# Editing a helical minibinder against ARL3

The starting design is a 64-residue minibinder with two helices, set against the small GTPase ADP-ribosylation factor-like protein 3 (ARL3).

Target sequence: MGLLTLLRKLKKSEKEFRILVLGLDNAGKTTALKKLADEDITHTMPTQGFNIKSVIHEGFKLNVWDIGGQKTIRPYWRNYFDQTDALVFVIDCSDHRRMDETGVELNQLLDEEKLAGVPLLIFANKQDLMNAMGPDEVTEVLGLTNIRDRAWHIQPCSAKTGEGLQGGMEWLVKNINKS

Starting binder: QEEDERYTPAEASILSIIYFILFYFYQILYEEAEREGDEEDARYFRREMDRNFALFVRVIRNVR

A model of the two together, with the target as the first chain:
Amino acid sequence: MGLLTLLRKLKKSEKEFRILVLGLDNAGKTTALKKLADEDITHTMPTQGFNIKSVIHEGFKLNVWDIGGQKTIRPYWRNYFDQTDALVFVIDCSDHRRMDETGVELNQLLDEEKLAGVPLLIFANKQDLMNAMGPDEVTEVLGLTNIRDRAWHIQPCSAKTGEGLQGGMEWLVKNINKS
Amino acid sequence: QEEDERYTPAEASILSIIYFILFYFYQILYEEAEREGDEEDARYFRREMDRNFALFVRVIRNVR
């Protein structure tokens, strides 16, 4: 409903938005790569030993990156950060043990000059589970209130119910055309 | 009739992310249901995973 209104506004825009999606686990990434490889919609794929996937069809480009488990961001990856309009970071809030690692990954990204000022959307996923860390707790653990140089939003969501995805994307659309 | 129109690059950028994220979420749910032996949930999540992937591909192929 609100998303449809935002999409109607976008029908008048020829601007391609380049959105970087992060936080995907290894199993999900492997299945996504297999399905993408089966489709005739990719022209280039990274071959330099890091976990990225680019979907390119008739000039449109989507970058899906998984840099989780990396201790440093390699210089070659910075070439793919250029022209990024927004960051989408997906967090499994039921996985309390990985939250510190997630924070390290996020802080490394926020230090990247090529991503300076880029809006950050965080999906705090699995809120349907009783043991899931709530958005206020995630905000505290990851230190999100220390972010002062970009617009950011944490969106509680549940993949199982579909709740929250629309609200997060509405925020993203409103902020992706910032200054 | 509006359904026959191609997507603008702005629309495609947002819709492709929505369908890709849904595809990814249902993929995780499918794998969890498989590990737990919940065959009914696994079939449902598999269908939703495949549906959202097909929608993602349709968006990518129909950008103006």

The binder's first helix lays nonpolar side chains along a surface that includes target Phe17, Val21, Leu165 and Met169. Its second helix rests against target Lys35, Leu36, Glu39 and Ile41. All structures and binding effects here are computed, not measured, and may be mistaken.

Each round edits the template, meaning the best design so far. Residues belong to the binder unless identified as the target's.

## Round 1

The binder with proline 9 to leucine and alanine 12 to lysine is predicted to underperform the template. Pro9 lies against target Glu14 and Glu16, and Ala12 against target Phe60, but the variant cannot be placed reliably. Losing a rigid helix start could matter, as could crowding an aromatic ring with a long, charged side chain. Both edits are dropped.

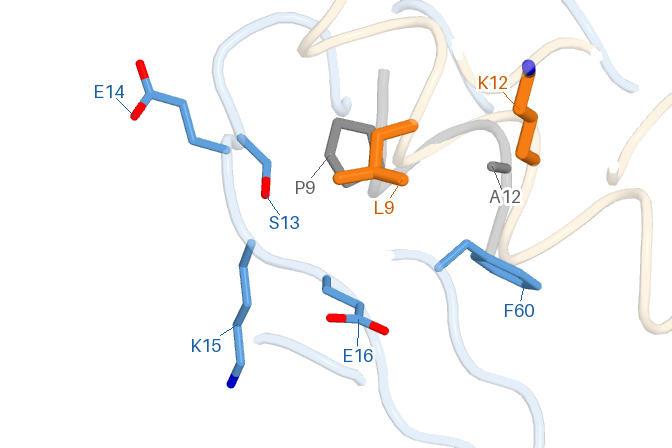
Proline 9 to leucine and alanine 12 to lysine near target Glu14, Glu16 and Phe60, with old side chains gray, new ones orange and target residues blue. Each close-up shows one of several predicted models, with close polar atoms joined by dashes; the text counts only contacts that most of the models share.

## Round 2

When leucine 22 to asparagine and tyrosine 24 to leucine are introduced, predicted binding weakens. In the template, Leu22 touches target Leu165, while Tyr24 meets target Leu24 and Gly28 and hydrogen-bonds to the target's Asp25 backbone. The variant's position is uncertain. Polar asparagine may suit a leucine neighbor poorly, but either edit could be responsible, and neither is kept.

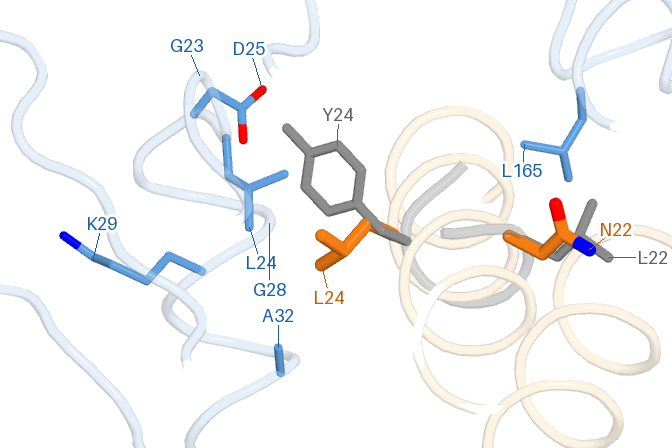
Leucine 22 to asparagine and tyrosine 24 to leucine, overlaid on the earlier pose near target Leu24, Gly28 and Leu165.

## Round 3

With methionine 49 to leucine and valine 57 to alanine, the modelled hold on the target is neither firmer nor looser. Position 49 has no lasting target contact either way. Val57 rests on target Glu39 and Ile41, whereas alanine only grazes the latter, suggesting that this packing is dispensable. The template stays.

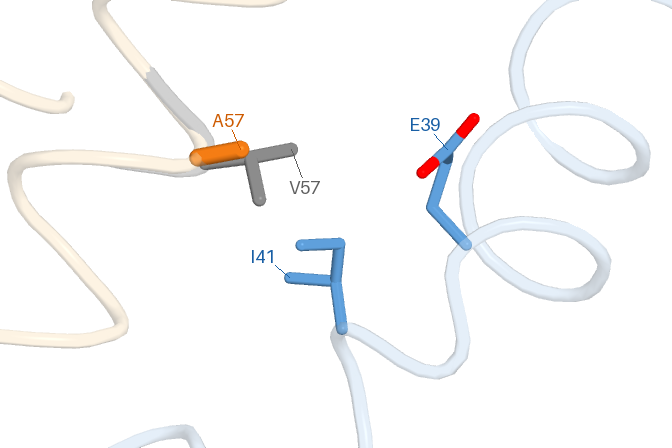
Valine 57 to alanine beside target Glu39 and Ile41.

## Round 4

In the phenylalanine 23 to leucine variant, predicted recognition of the target is intact. Both side chains meet target Ala32 and Lys35, so a nonpolar group seems sufficient without an aromatic ring. The template retains Phe23.

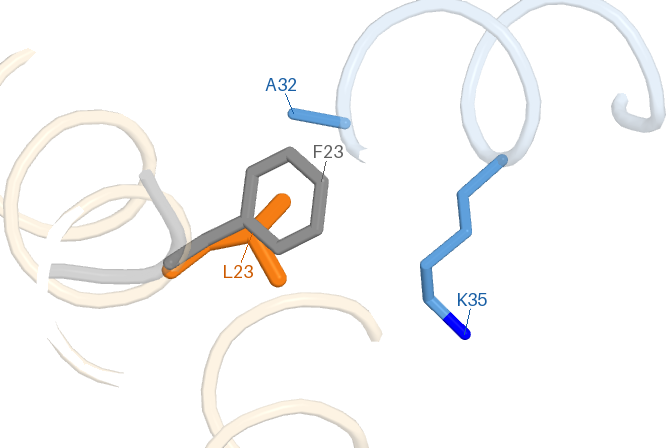
Phenylalanine 23 to leucine beside target Ala32 and Lys35.

## Round 5

Changing phenylalanine 53 to tryptophan improves computed binding. Tryptophan preserves the packing against target Lys35, Leu36 and Glu39 and adds a hydrogen bond to that glutamate. A broad ring bearing an NH donor plausibly suits this partly greasy, partly charged patch. Trp53 enters the template.

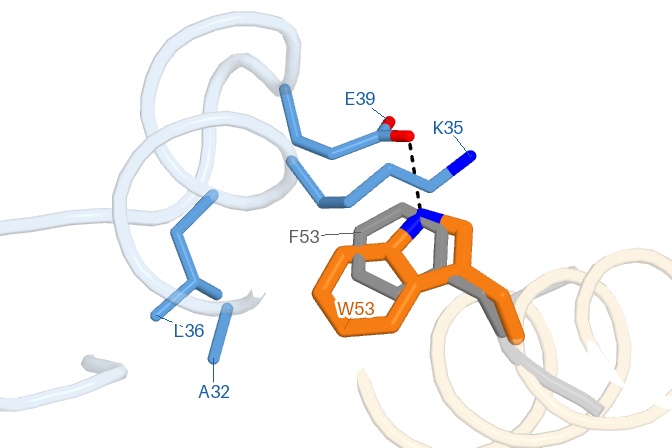
Phenylalanine 53 to tryptophan among target Lys35, Leu36 and Glu39.

## Round 6

The binder with tyrosine 24 to glutamine and phenylalanine 25 to isoleucine is predicted to fall far below the template. Tyr24 reaches target Leu24, Gly28 and Val90, and Phe25 reaches target Val90, Asn125, Cys157 and Ala159. With both rings gone, no dependable binding arrangement emerges. A polar amide and a beta-branched side chain may fill this region poorly. Both are discarded.

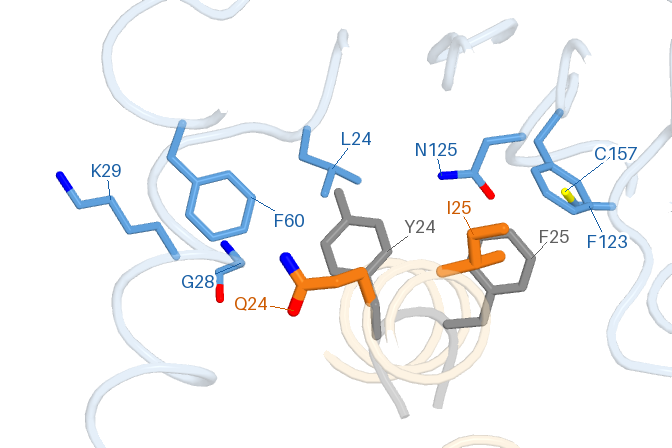
Tyrosine 24 to glutamine and phenylalanine 25 to isoleucine near target Leu24, Gly28, Asn125 and Cys157.

## Round 7

Introducing isoleucine 18 to tyrosine and tyrosine 24 to methionine improves predicted binding. Ile18 touches only target Met169, while tyrosine also spans target Leu3, Leu165 and Gln166. Met24 keeps target Leu24 and Gly28 and adds target Lys29, giving up target Val90 and the backbone hydrogen bond. Wider coverage at 18 and a flexible, nonpolar fit at 24 could each contribute. Both carry forward.

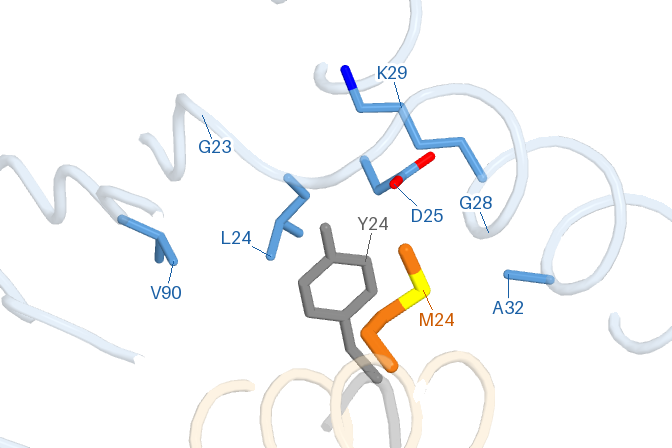
Tyrosine 24 to methionine near target Leu24, Gly28, Lys29 and Val90.

## Round 8

Judged against the template, the arginine 61 to valine variant has a looser predicted hold. Arg61 forms a salt bridge with target Glu39 and leans on target Ile41. Short, uncharged valine does neither and merely brushes target Thr44, which probably explains the loss. Arg61 stays.

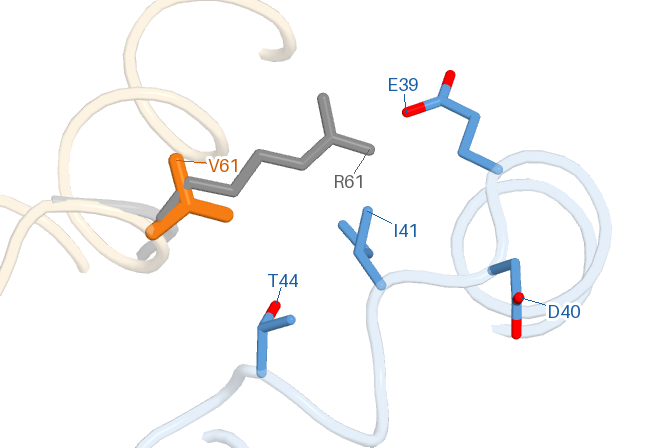
Arginine 61 to valine near target Glu39, Ile41 and Thr44.

## Round 9

In the variant with proline 9 to leucine and phenylalanine 56 to glutamine, modelled recognition is poorer. Leu9 still meets target Glu16, as proline does. Gln56 loses the ring's contact with target Leu36 and only skims target Leu62. Lost hydrophobic packing is a reasonable explanation, although Leu9 appears in both this setback and round 1. Neither edit is kept.

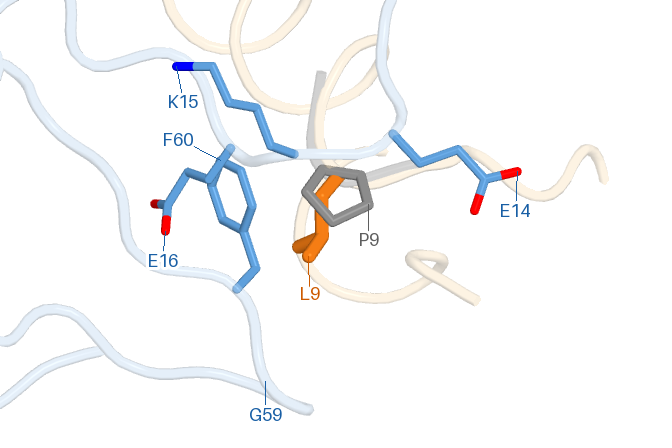
Proline 9 to leucine near target Glu14 and Glu16.

## Round 10

Predicted binding under tyrosine 18 to tryptophan and leucine 29 to valine is severely impaired. Trp18 touches the same target residues as tyrosine. Val29 keeps target Lys160 but loses target Ala159, and the binder's Arg6, Tyr7 and Thr8 also lose contacts. The bulkier ring or the shorter side chain may unsettle the helix, though the contacts do not fully explain so large a drop. The template is unchanged.

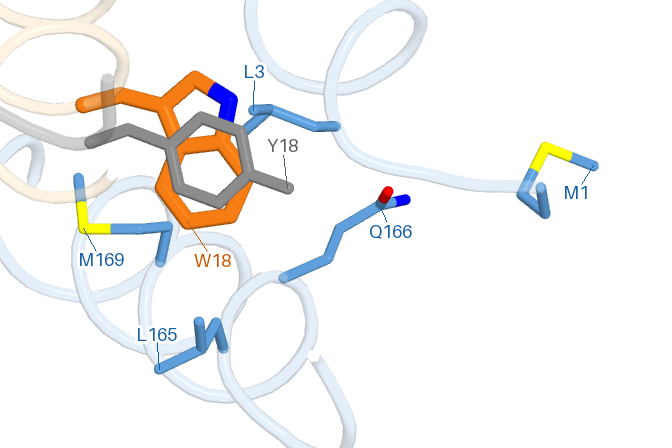
Tyrosine 18 to tryptophan among target Leu3, Leu165, Gln166 and Met169.

## Round 11

The binder with phenylalanine 25 to leucine and tyrosine 44 to arginine is expected to outbind the template. Leu25 retains target Ala159 and Leu165 but releases target Val90 and Asn125. Arg44 just reaches target Lys160, where tyrosine has no stable contact. These contacts do not account for the gain, although they suggest that position 25 needs no ring. Both edits are adopted.

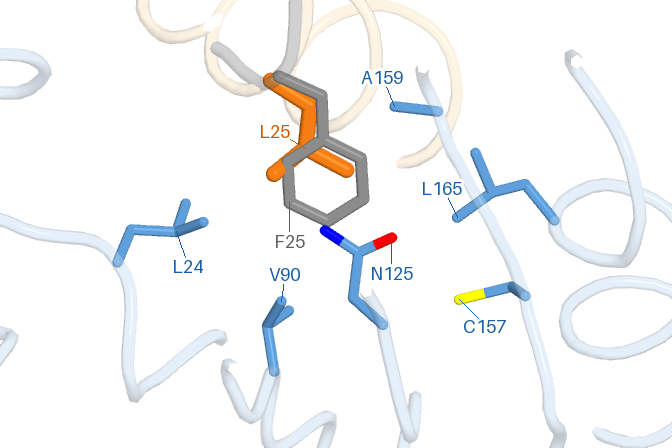
Phenylalanine 25 to leucine near target Val90, Asn125, Ala159 and Leu165.

## Round 12

When serine 13 to alanine and tyrosine 18 to isoleucine are introduced, computed binding is greatly weakened. Alanine lacks the hydroxyl with which Ser13 can bond to the target's Phe17 backbone. Isoleucine, the original residue at 18, removes the ring spanning target Leu3, Leu165, Gln166 and Met169. The variant has no trustworthy placement, and either loss may contribute. Both edits are dropped.

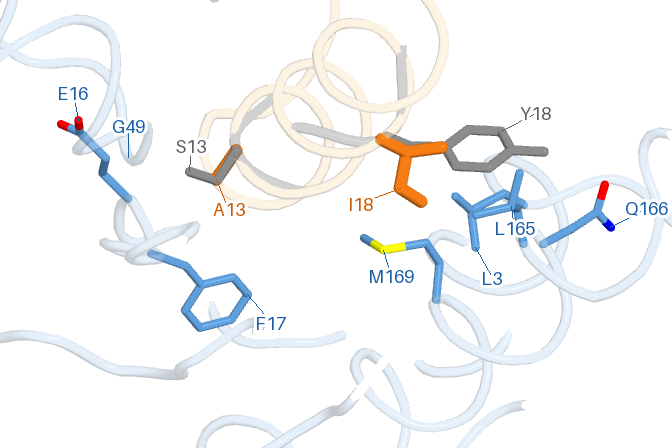
Serine 13 to alanine and tyrosine 18 to isoleucine, overlaid on the earlier pose near target Phe17, Leu3, Leu165 and Met169.

## Round 13

With tyrosine 26 to alanine and isoleucine 28 to aspartate, the predicted hold is firmer. Ala26 gives up tyrosine's packing and backbone hydrogen bond at target Ala159. Ile28 lies against target Asp25, whereas Asp28 touches and hydrogen-bonds to target Asn26. A polar side chain may suit this polar loop better, but neither edit is tested alone. Both join the template.

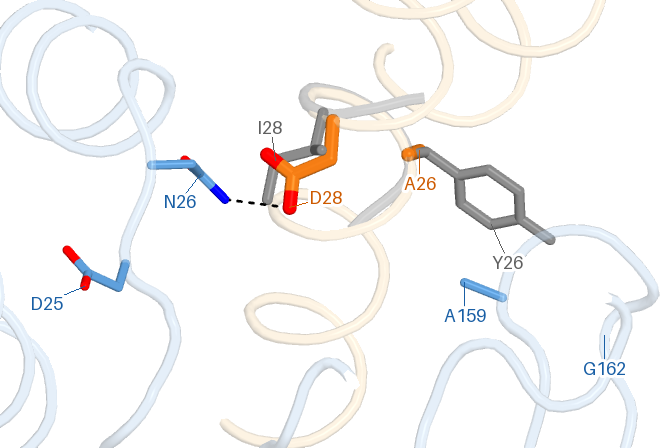
Tyrosine 26 to alanine and isoleucine 28 to aspartate near target Asp25, Asn26 and Ala159.

## Round 14

In the variant with tyrosine 18 to threonine and arginine 44 to aspartate, recognition is predicted to be poorer. Thr18 keeps target Leu3 and Met169 but no longer reaches target Leu165 or Gln166. Arg44 hydrogen-bonds to the target's Lys160 backbone in this template, and aspartate loses that link. Either shortened side chain could be costly, and neither is retained.

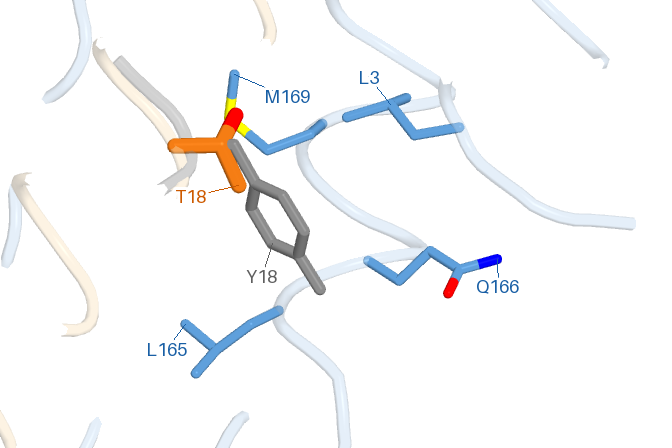
Tyrosine 18 to threonine among target Leu3, Leu165, Gln166 and Met169.

## Round 15

Modelled binding under glutamate 31 to glutamine is preserved. Glu31 only grazes target Ala27 and Gly28, and glutamine makes no persistent contact, so the charge here seems to matter little. The template keeps Glu31.

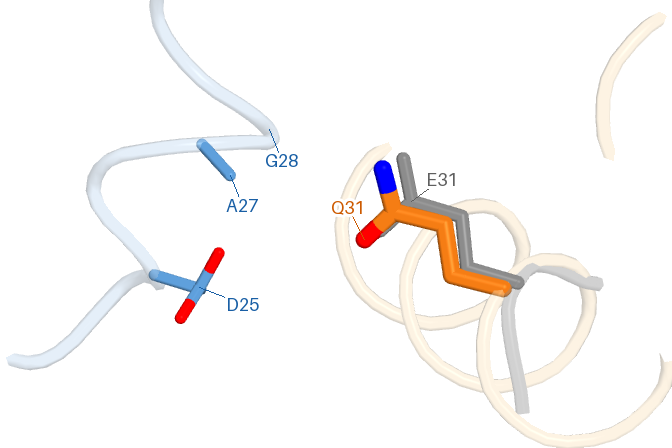
Glutamate 31 to glutamine near target Ala27 and Gly28.

## Round 16

The binder with glutamate 31 to arginine and arginine 44 to isoleucine is predicted to match the template. Arg31 reaches farther than glutamate, hydrogen-bonding to target Thr31 and the target's Ala27 backbone, while Ile44 loses the bond to target Lys160. The effects may cancel, or both may be small. The template stands.

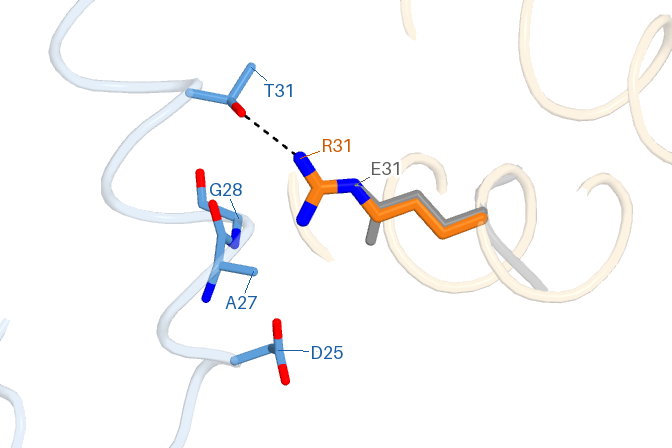
Glutamate 31 to arginine near target Ala27, Gly28 and Thr31.

## What the target wants from a binder

The best design comes from round 13 and carries Tyr18, Met24, Leu25, Ala26, Asp28, Arg44 and Trp53. Its predicted binding is far better than that of the starting design, and its interface is modelled with confidence.

Final binder: QEEDERYTPAEASILSIYYFILFMLAQDLYEEAEREGDEEDARRFRREMDRNWALFVRVIRNVR

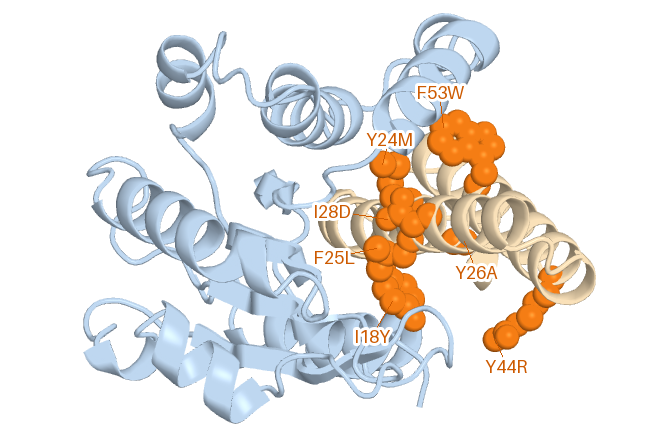
The final complex, with the target pale blue, the binder pale orange and side chains that differ from the start as orange spheres.

The predictions favor a largely nonpolar face on the first helix. Ile14, Leu15, Ile17, Phe20 and Ile21 supply much of it, though none is varied here. Tyrosine is favored at 18, across target Leu3, Leu165, Gln166 and Met169, along with methionine at 24 and leucine at 25. Hydrogen bonds from Ser13 to target Phe17 and from Asp28 to target Asn26 complement this packing. These preferences come from paired edits, so individual credit is uncertain.

The clearest evidence concerns the patch around target Glu39, where single edits favor tryptophan over phenylalanine at 53 and arginine over valine at 61. Positions 23, 31, 49 and 57 tolerate the substitutions tried, and Arg44 appears replaceable when Arg31 is present.

The predictions argue against removing Arg61 and, more tentatively, against polar amides at 22, 24 or 56, leucine at 9, and shrinking or enlarging Tyr18. They favor side chains whose shape and polarity suit their neighbors, since extra contacts alone do not ensure a gain.